# Designing a minibinder against a DUF4440 domain-containing protein

The site on this DUF4440 domain-containing protein posed a problem of mixed chemistry. Aromatic rings and other oily side chains lay among charged groups and exposed loop backbone, so a binder had to cover nonpolar surface without stranding polar atoms away from water.

Target sequence: MKISDEDFNELKDLEEKLWKAETRFDKNWMNKVLSSDFFEIGRSGKTYTREMTICCEPSEIPADLPLSNFKVSLIREDIAQVTYISSVNYQDGLEKGLRSSLWSKQSGEWKLEFHQGTPLYSAE

Starting binder, 64 residues in three helices: MERYKRIFREIVKEKGLKVNEEAFFAQIEMDLAVFLRRNPSPTVAQIRKFLKREIKDWVADNAR

All structures and outcomes were computed rather than measured, with each effect judged by comparing predicted interfaces. Each variant was made from the running best and compared with it. Replaced residues always belong to the binder, and the partners they touch belong to the target.

Variant 1. D57E, D61H and R64Y altered helix 3 and the binder's tail. Asp57 and Asp61 had formed salt bridges with Arg43, and Asp61 had also hydrogen-bonded to Ser44, Tyr48 and the backbone of the Arg43–Ser44 loop. Arg64 had paired with Glu40. What these replacements produced was far weaker predicted binding. The binder could no longer be placed reliably. Disruption of the Asp61 network was a plausible cause, though the replacements could not be separated.

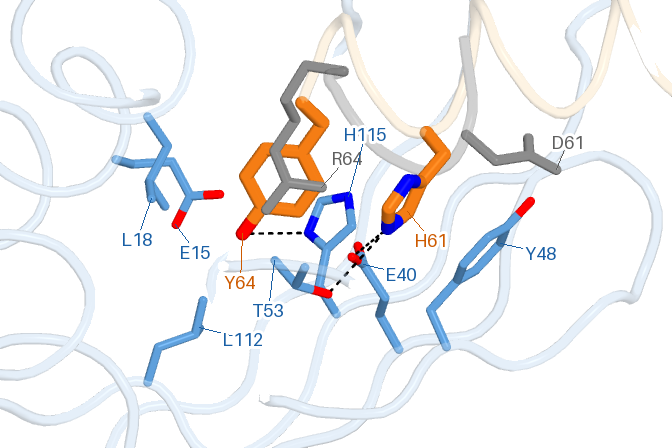
R64Y and D61H, with old side chains in gray, new ones in orange, and target residues including Leu18, Glu40, Tyr48 and His115 in blue. Dashes in these pictures mark polar contacts in a single prediction; a bond that most other predictions lack is treated as absent in the text.

Variant 2. K56F replaced a helix 3 lysine that lay against Tyr90, paired with Asp92 and Glu95, and sat near the like charge of Arg43. The variant showed essentially unchanged predicted binding and was not kept. Phe56 touched only Tyr90. Relief from repulsion may have offset the lost salt bridges.

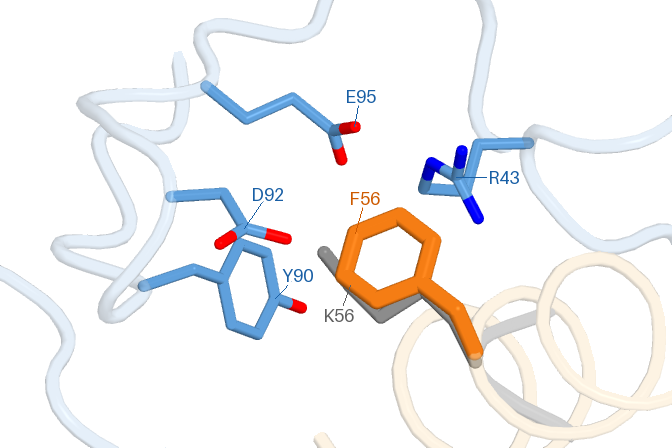
K56F beside target Arg43, Tyr90, Asp92 and Glu95.

Variant 3. A63M enlarged the last residue of helix 3, which had touched Phe25 and hydrogen-bonded through its backbone to Arg24. Scoring it suggested poorer predicted binding. Met63 lay instead against Ile61, Pro62, Val88 and Tyr90, while binder Trp58 lost target Met52. Accommodating the longer side chain probably disturbed the seating of the helix.

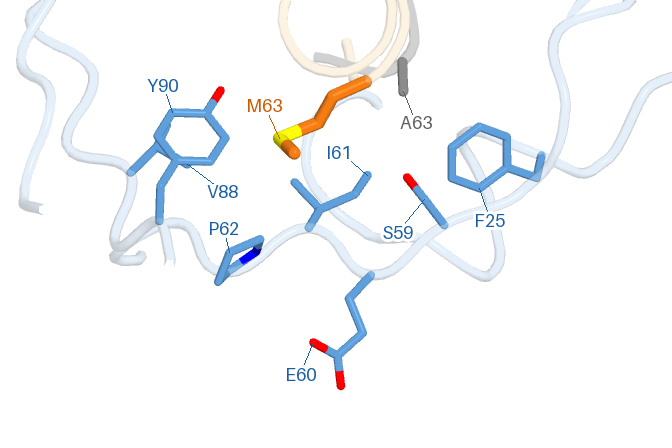
A63M among target Phe25, Ile61, Pro62, Val88 and Tyr90.

Variant 4. R64Y alone replaced the terminal arginine, which had paired with Glu40 and rested against Leu18, Trp19, Ile61 and His115. It produced roughly unaltered binding in the prediction, so arginine stayed. Tyr64 gave up the salt bridge but kept Leu18, Trp19 and a hydrogen bond to His115, and it added Leu112. Another large side chain with a polar tip apparently served, which pointed to position 57 or 61 as the trouble in variant 1.

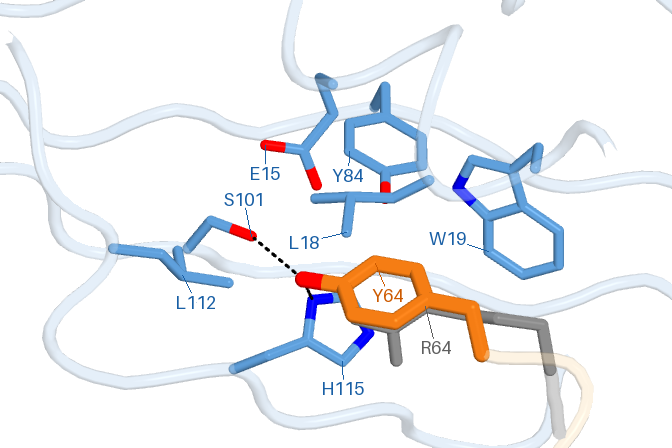
R64Y with target Leu18, Trp19, Leu112 and His115.

Variant 5. Q27I and D31N on helix 2 came with A63E. Gln27 had hydrogen-bonded to the Thr47 backbone, Asp31 had paired with Lys46, and Ala63 had touched Phe25. The variant showed greatly reduced predicted binding. Ile27 lay against Lys46, Tyr48 and Met52 without the hydrogen bond, Asn31 only grazed Lys46, and Glu63 moved to Ile61 and Tyr90, much as methionine had. Lost polar contacts and extra bulk at position 63 could both have contributed.

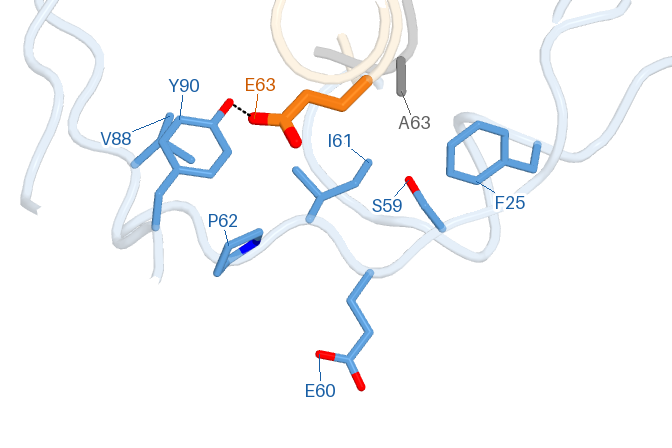
A63E near target Phe25, Ile61 and Tyr90.

Variant 6. A23L replaced a helix 2 alanine that had no lasting contact with the target. Scoring it suggested better predicted binding, and it became the running best. Leu23 reached Glu51, Met52 and Cys55. Binder Gln27 also gained target Tyr48, while binder Lys56 drew away from its partners. Leucine probably helped by covering nonpolar surface that alanine was too short to reach.

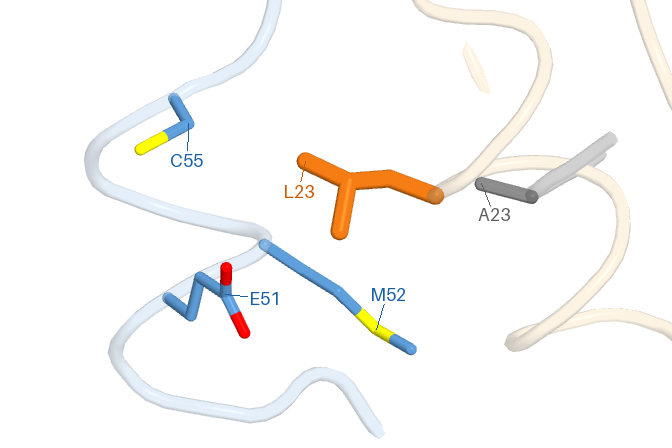
A23L with target Glu51, Met52 and Cys55.

Variant 7. N62L changed a helix 3 asparagine that lay against Tyr48 and Cys56, its backbone bonded to Arg24. What it produced was weaker modelled binding. Leu62 kept those contacts and added Met52 and Thr53, while binder Gln27 lost target Lys46. The contacts did not clearly explain the decline.

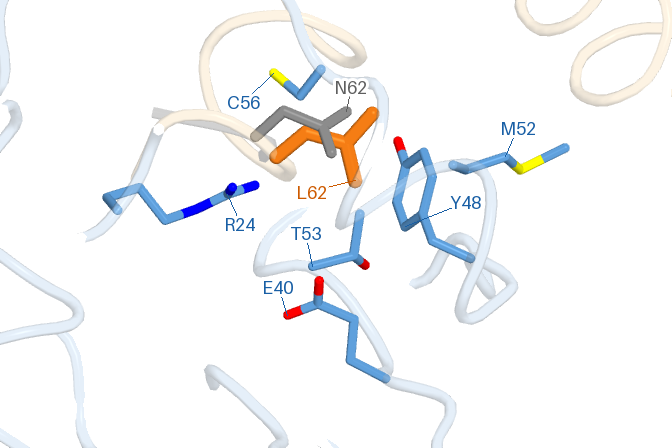
N62L among target Arg24, Tyr48, Met52, Thr53 and Cys56.

Variant 8. L17E, K56F and N62L were combined. Neither Leu17, in a loop, nor Lys56 had a steady partner in the running best, and Asn62 touched Tyr48 and Cys56. The variant showed improved predicted binding, and all three replacements were carried forward with A23L. Glu17 stayed off the interface, Phe56 met Tyr90, and Leu62 added Met52. Binder Arg64 gained a salt bridge to target Glu15, while binder Leu23 lost its contacts. Since neither K56F nor N62L had helped alone, the gain may have come from the combination or indirectly from Glu17.

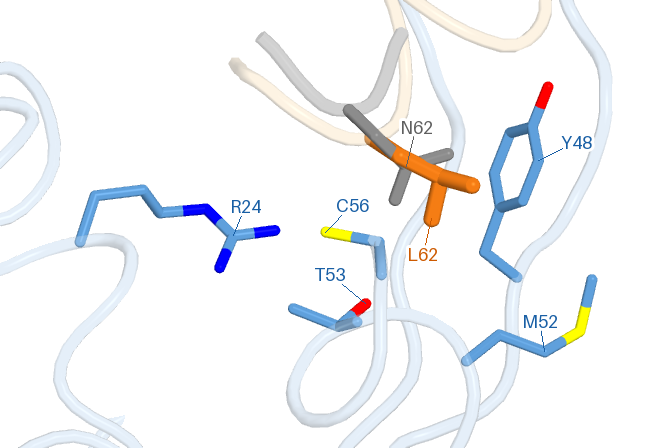
N62L beside target Arg24, Tyr48, Met52 and Cys56.

Variant 9. L62V shortened the leucine resting on Tyr48, Met52 and Cys56. Scoring it suggested far poorer predicted binding. Val62 no longer reached Met52, and binder Arg64 lost target Glu15 and Leu18. Asparagine had managed without Met52, so reach alone was an unlikely explanation. Valine branches next to the backbone and suits helices less well, which may have unsettled the binder's tail.

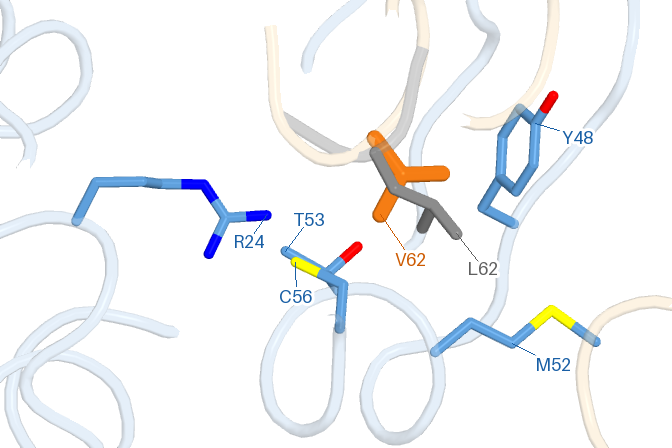
L62V with target Tyr48, Met52 and Cys56.

Variant 10. A60L, A63V and R64L made the end of the binder oilier. Ala60 had touched Arg43 and Tyr90, the Ala63 backbone had bonded to Arg24, and Arg64 had paired with Glu15 and Glu40. The replacements produced much weaker computed binding. Leu60 kept the same neighbours and Val63 moved to Trp19. Leu64 stayed against Leu18, Trp19 and His115 but lost the salt bridges and the His115 hydrogen bond. Unsatisfied polar groups and crowding were both possible causes.

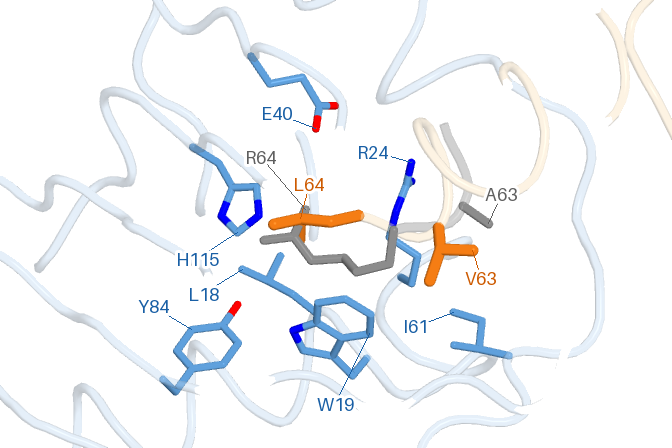
R64L and A63V among target Leu18, Trp19, Arg24, Glu40 and His115.

Variant 11. D57I, A60F and L62R ran along helix 3, where Asp57 had paired with Arg43, Ala60 had touched Arg43 and Tyr90, and Leu62 had covered Tyr48, Met52 and Cys56. The variant showed reduced predicted binding. Ile57 met Lys46, Phe60 lay on Arg43 and Ser44, and Arg62 found no stable partner. Binder Asp61 also lost its salt bridge. The cost probably came from leaving both target Arg43 and the oily patch less well matched.

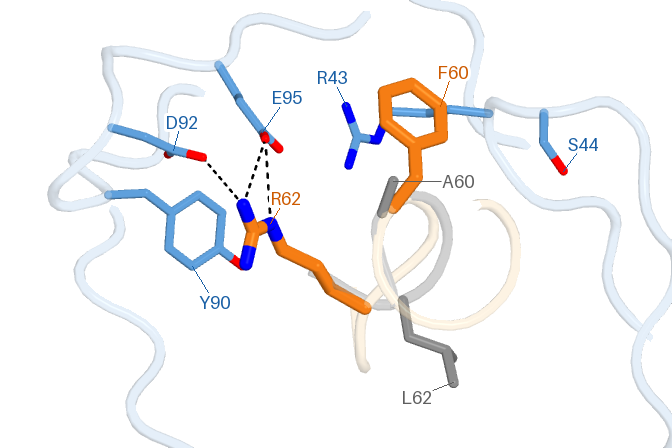
L62R and A60F near target Arg43, Ser44 and Tyr90, with the old binder laid onto the new pose.

Variant 12. A60E, A63D and R64S replaced the alanine beside Arg43 and Tyr90, the alanine bonded to Arg24, and the arginine paired with Glu15 and Glu40. Scoring them suggested far poorer predicted binding. Glu60 paired with Arg43 but approached the like charge of Glu95, and binder Asp57 and Asp61 lost their own bridges to target Arg43. Asp63 bonded to Ser59 and Tyr90, while Ser64 reached only Trp19 and Glu40. Competition among the acids and an underfilled pocket may both have hurt.

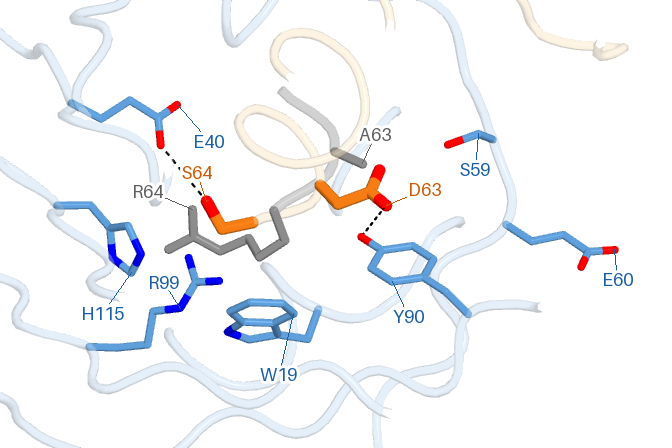
R64S and A63D with target Trp19, Glu40, Ser59 and Tyr90.

Variant 13. Q27M, D61I and R64Y replaced three polar residues. Gln27 had bonded to Thr47, Asp61 to Arg43, Ser44 and Tyr48, and Arg64 to Glu15, Glu40 and His115. What they produced was far weaker predicted binding, with no dependable arrangement of the complex. Since R64Y had been tolerated earlier, suspicion fell on the others, especially Ile61, whose side chain cannot accept hydrogen bonds.

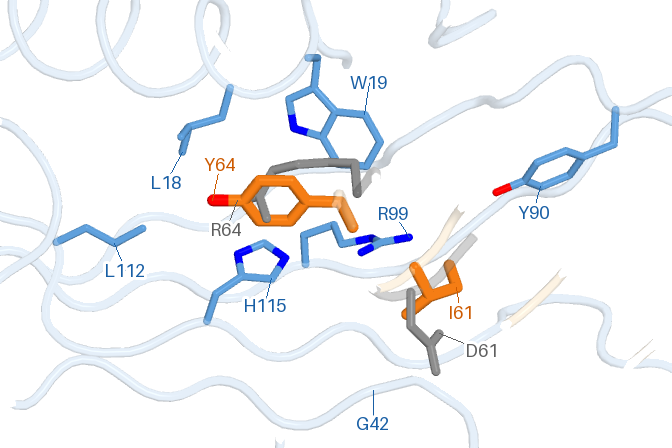
R64Y and D61I near target Leu18, Trp19, Gly42 and His115.

Variant 14. F8L on helix 1 and R38E on helix 2 accompanied D61A. Of the old residues, only Asp61 had consistently touched the target, at Gly42, Arg43, Ser44 and Tyr48. The variant showed sharply reduced predicted binding, and its position on the target was uncertain. Loss of the aspartate was the simplest explanation, although the other replacements could have affected the binder's fold.

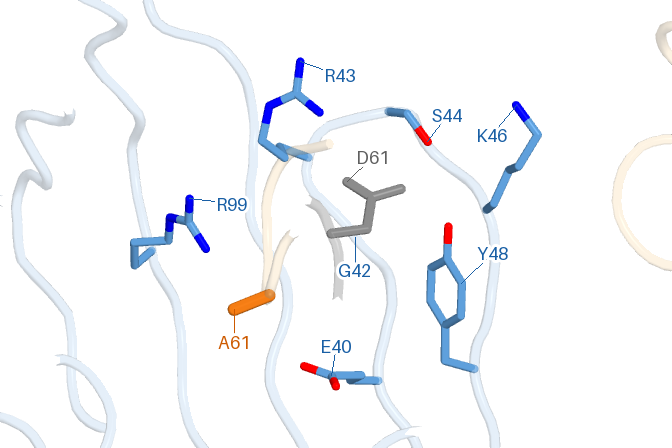
D61A beside target Gly42, Arg43, Ser44 and Tyr48, with the variant laid onto the earlier design's pose.

Variant 15. F56A removed the ring that rested on Tyr90. Scoring it suggested much poorer predicted binding. Ala56 made no lasting contact, Asp57 lost its bridge to target Arg43, and binder Ala60 parted from target Arg43 and Tyr90. In this design, the ring seemed to hold a whole stretch of helix 3 in place.

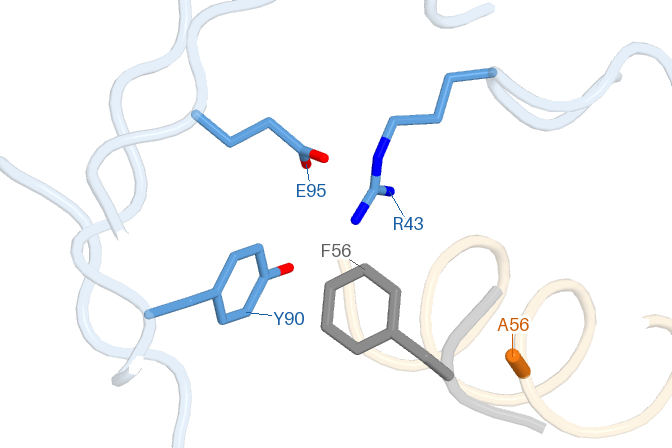
F56A with target Arg43, Tyr90 and Glu95.

Variant 16. F56L, D57Y and R64L replaced the ring on Tyr90, an acid paired with Arg43, and the arginine paired with Glu15 and Glu40. Together they produced far weaker modelled binding. Leu56 had no steady partner, Tyr57 lay on Ser44 and Lys46, and Leu64 kept only Trp19. Binder Ala60 lost its contacts and binder Asp61 its salt bridge, suggesting that helix 3 had loosened at several points.

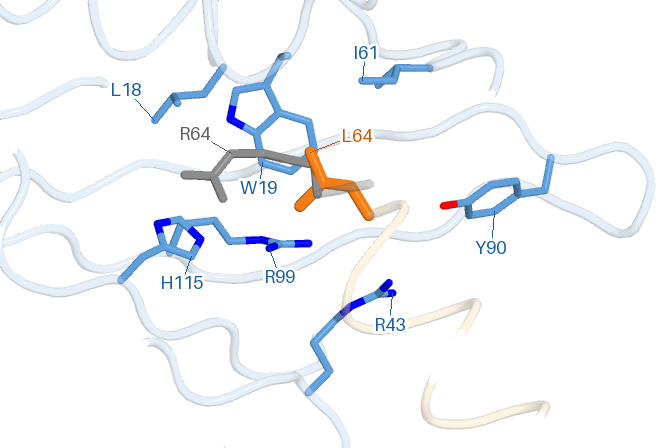
R64L among target Leu18, Trp19, Arg99 and His115.

Variant 17. Q27S, F56W and V59T spanned helices 2 and 3. Gln27 had touched Lys46 and bonded to Thr47, Phe56 had rested on Tyr90, and Val59 had just brushed Ser59. The variant showed reduced predicted binding. Trp56 kept Tyr90 and Thr59 remained marginal, while Ser27 touched Tyr48 and Met52 but missed Thr47. That lost hydrogen bond may have mattered, as may the broken bridge from binder Arg64 to target Glu15.

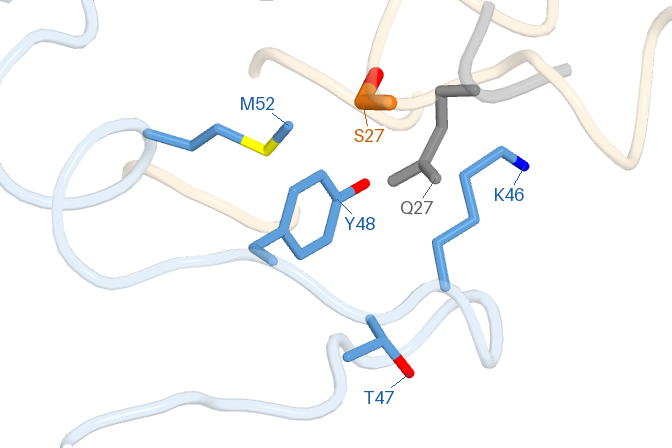
Q27S with target Lys46, Thr47, Tyr48 and Met52.

Variant 18. D57E, D61N and L62M were chemically modest replacements. Asp57 and Asp61 had engaged Arg43 and Ser44, and Leu62 had covered Tyr48, Met52 and Cys56. Scoring them suggested far poorer predicted binding, and no reliable placement emerged. Asparagine has nearly the shape of aspartate but lacks its charge and swaps an acceptor for a donor, which may have spoiled the fit to the target loop. The other replacements could have shared the blame.

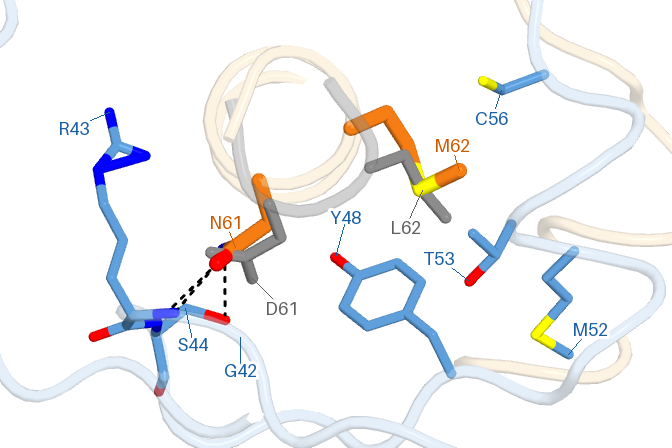
D61N and L62M near target Arg43, Ser44, Tyr48, Met52 and Cys56.

The overall best was variant 8, carrying L17E, A23L, K56F and N62L. It was predicted to bind far better than the starting design, and its interface was modelled with confidence.

Final sequence: MERYKRIFREIVKEKGEKVNEELFFAQIEMDLAVFLRRNPSPTVAQIRKFLKREIFDWVADLAR

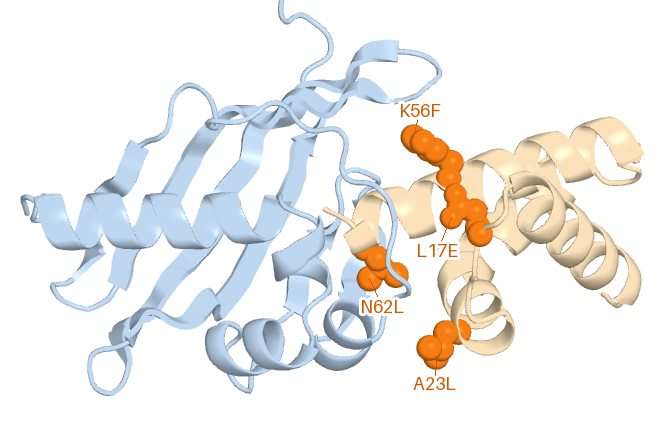
The whole final complex, with the target in pale blue, the binder in pale orange, and side chains that differ from the start as orange spheres.

The predictions favored an interface carried mainly by binder helix 3 and its tail. At its centre, Asp61 engaged target Arg43, Ser44 and Tyr48, with binder Asp57 sharing the arginine. Every variant lacking Asp61 lost its reliable placement, although none changed it alone. Around it, the favored binder had an aromatic ring at 56 against target Tyr90, and Trp58 and Leu62 over target Tyr48 and Met52. Phe56 and Leu62 improved on the original residues only when they arrived together with Glu17. Binder position 64 suited a large side chain with a polar tip, either arginine or, in the starting design, tyrosine.

On helix 2, the predictions favored leucine at 23, though its contacts did not persist in the final complex. Binder Gln27 held the target's Thr47 backbone, while binder Asp31 and, from helix 3, Glu54 paired with target Lys46. The clearest things to avoid in the binder were alanine at 56, valine at 62 and methionine at 63. Combined replacements also argued, less directly, against changing Gln27, Asp57 or Asp61, enlarging the alanines at 60 and 63, or putting a small or purely oily residue at 64.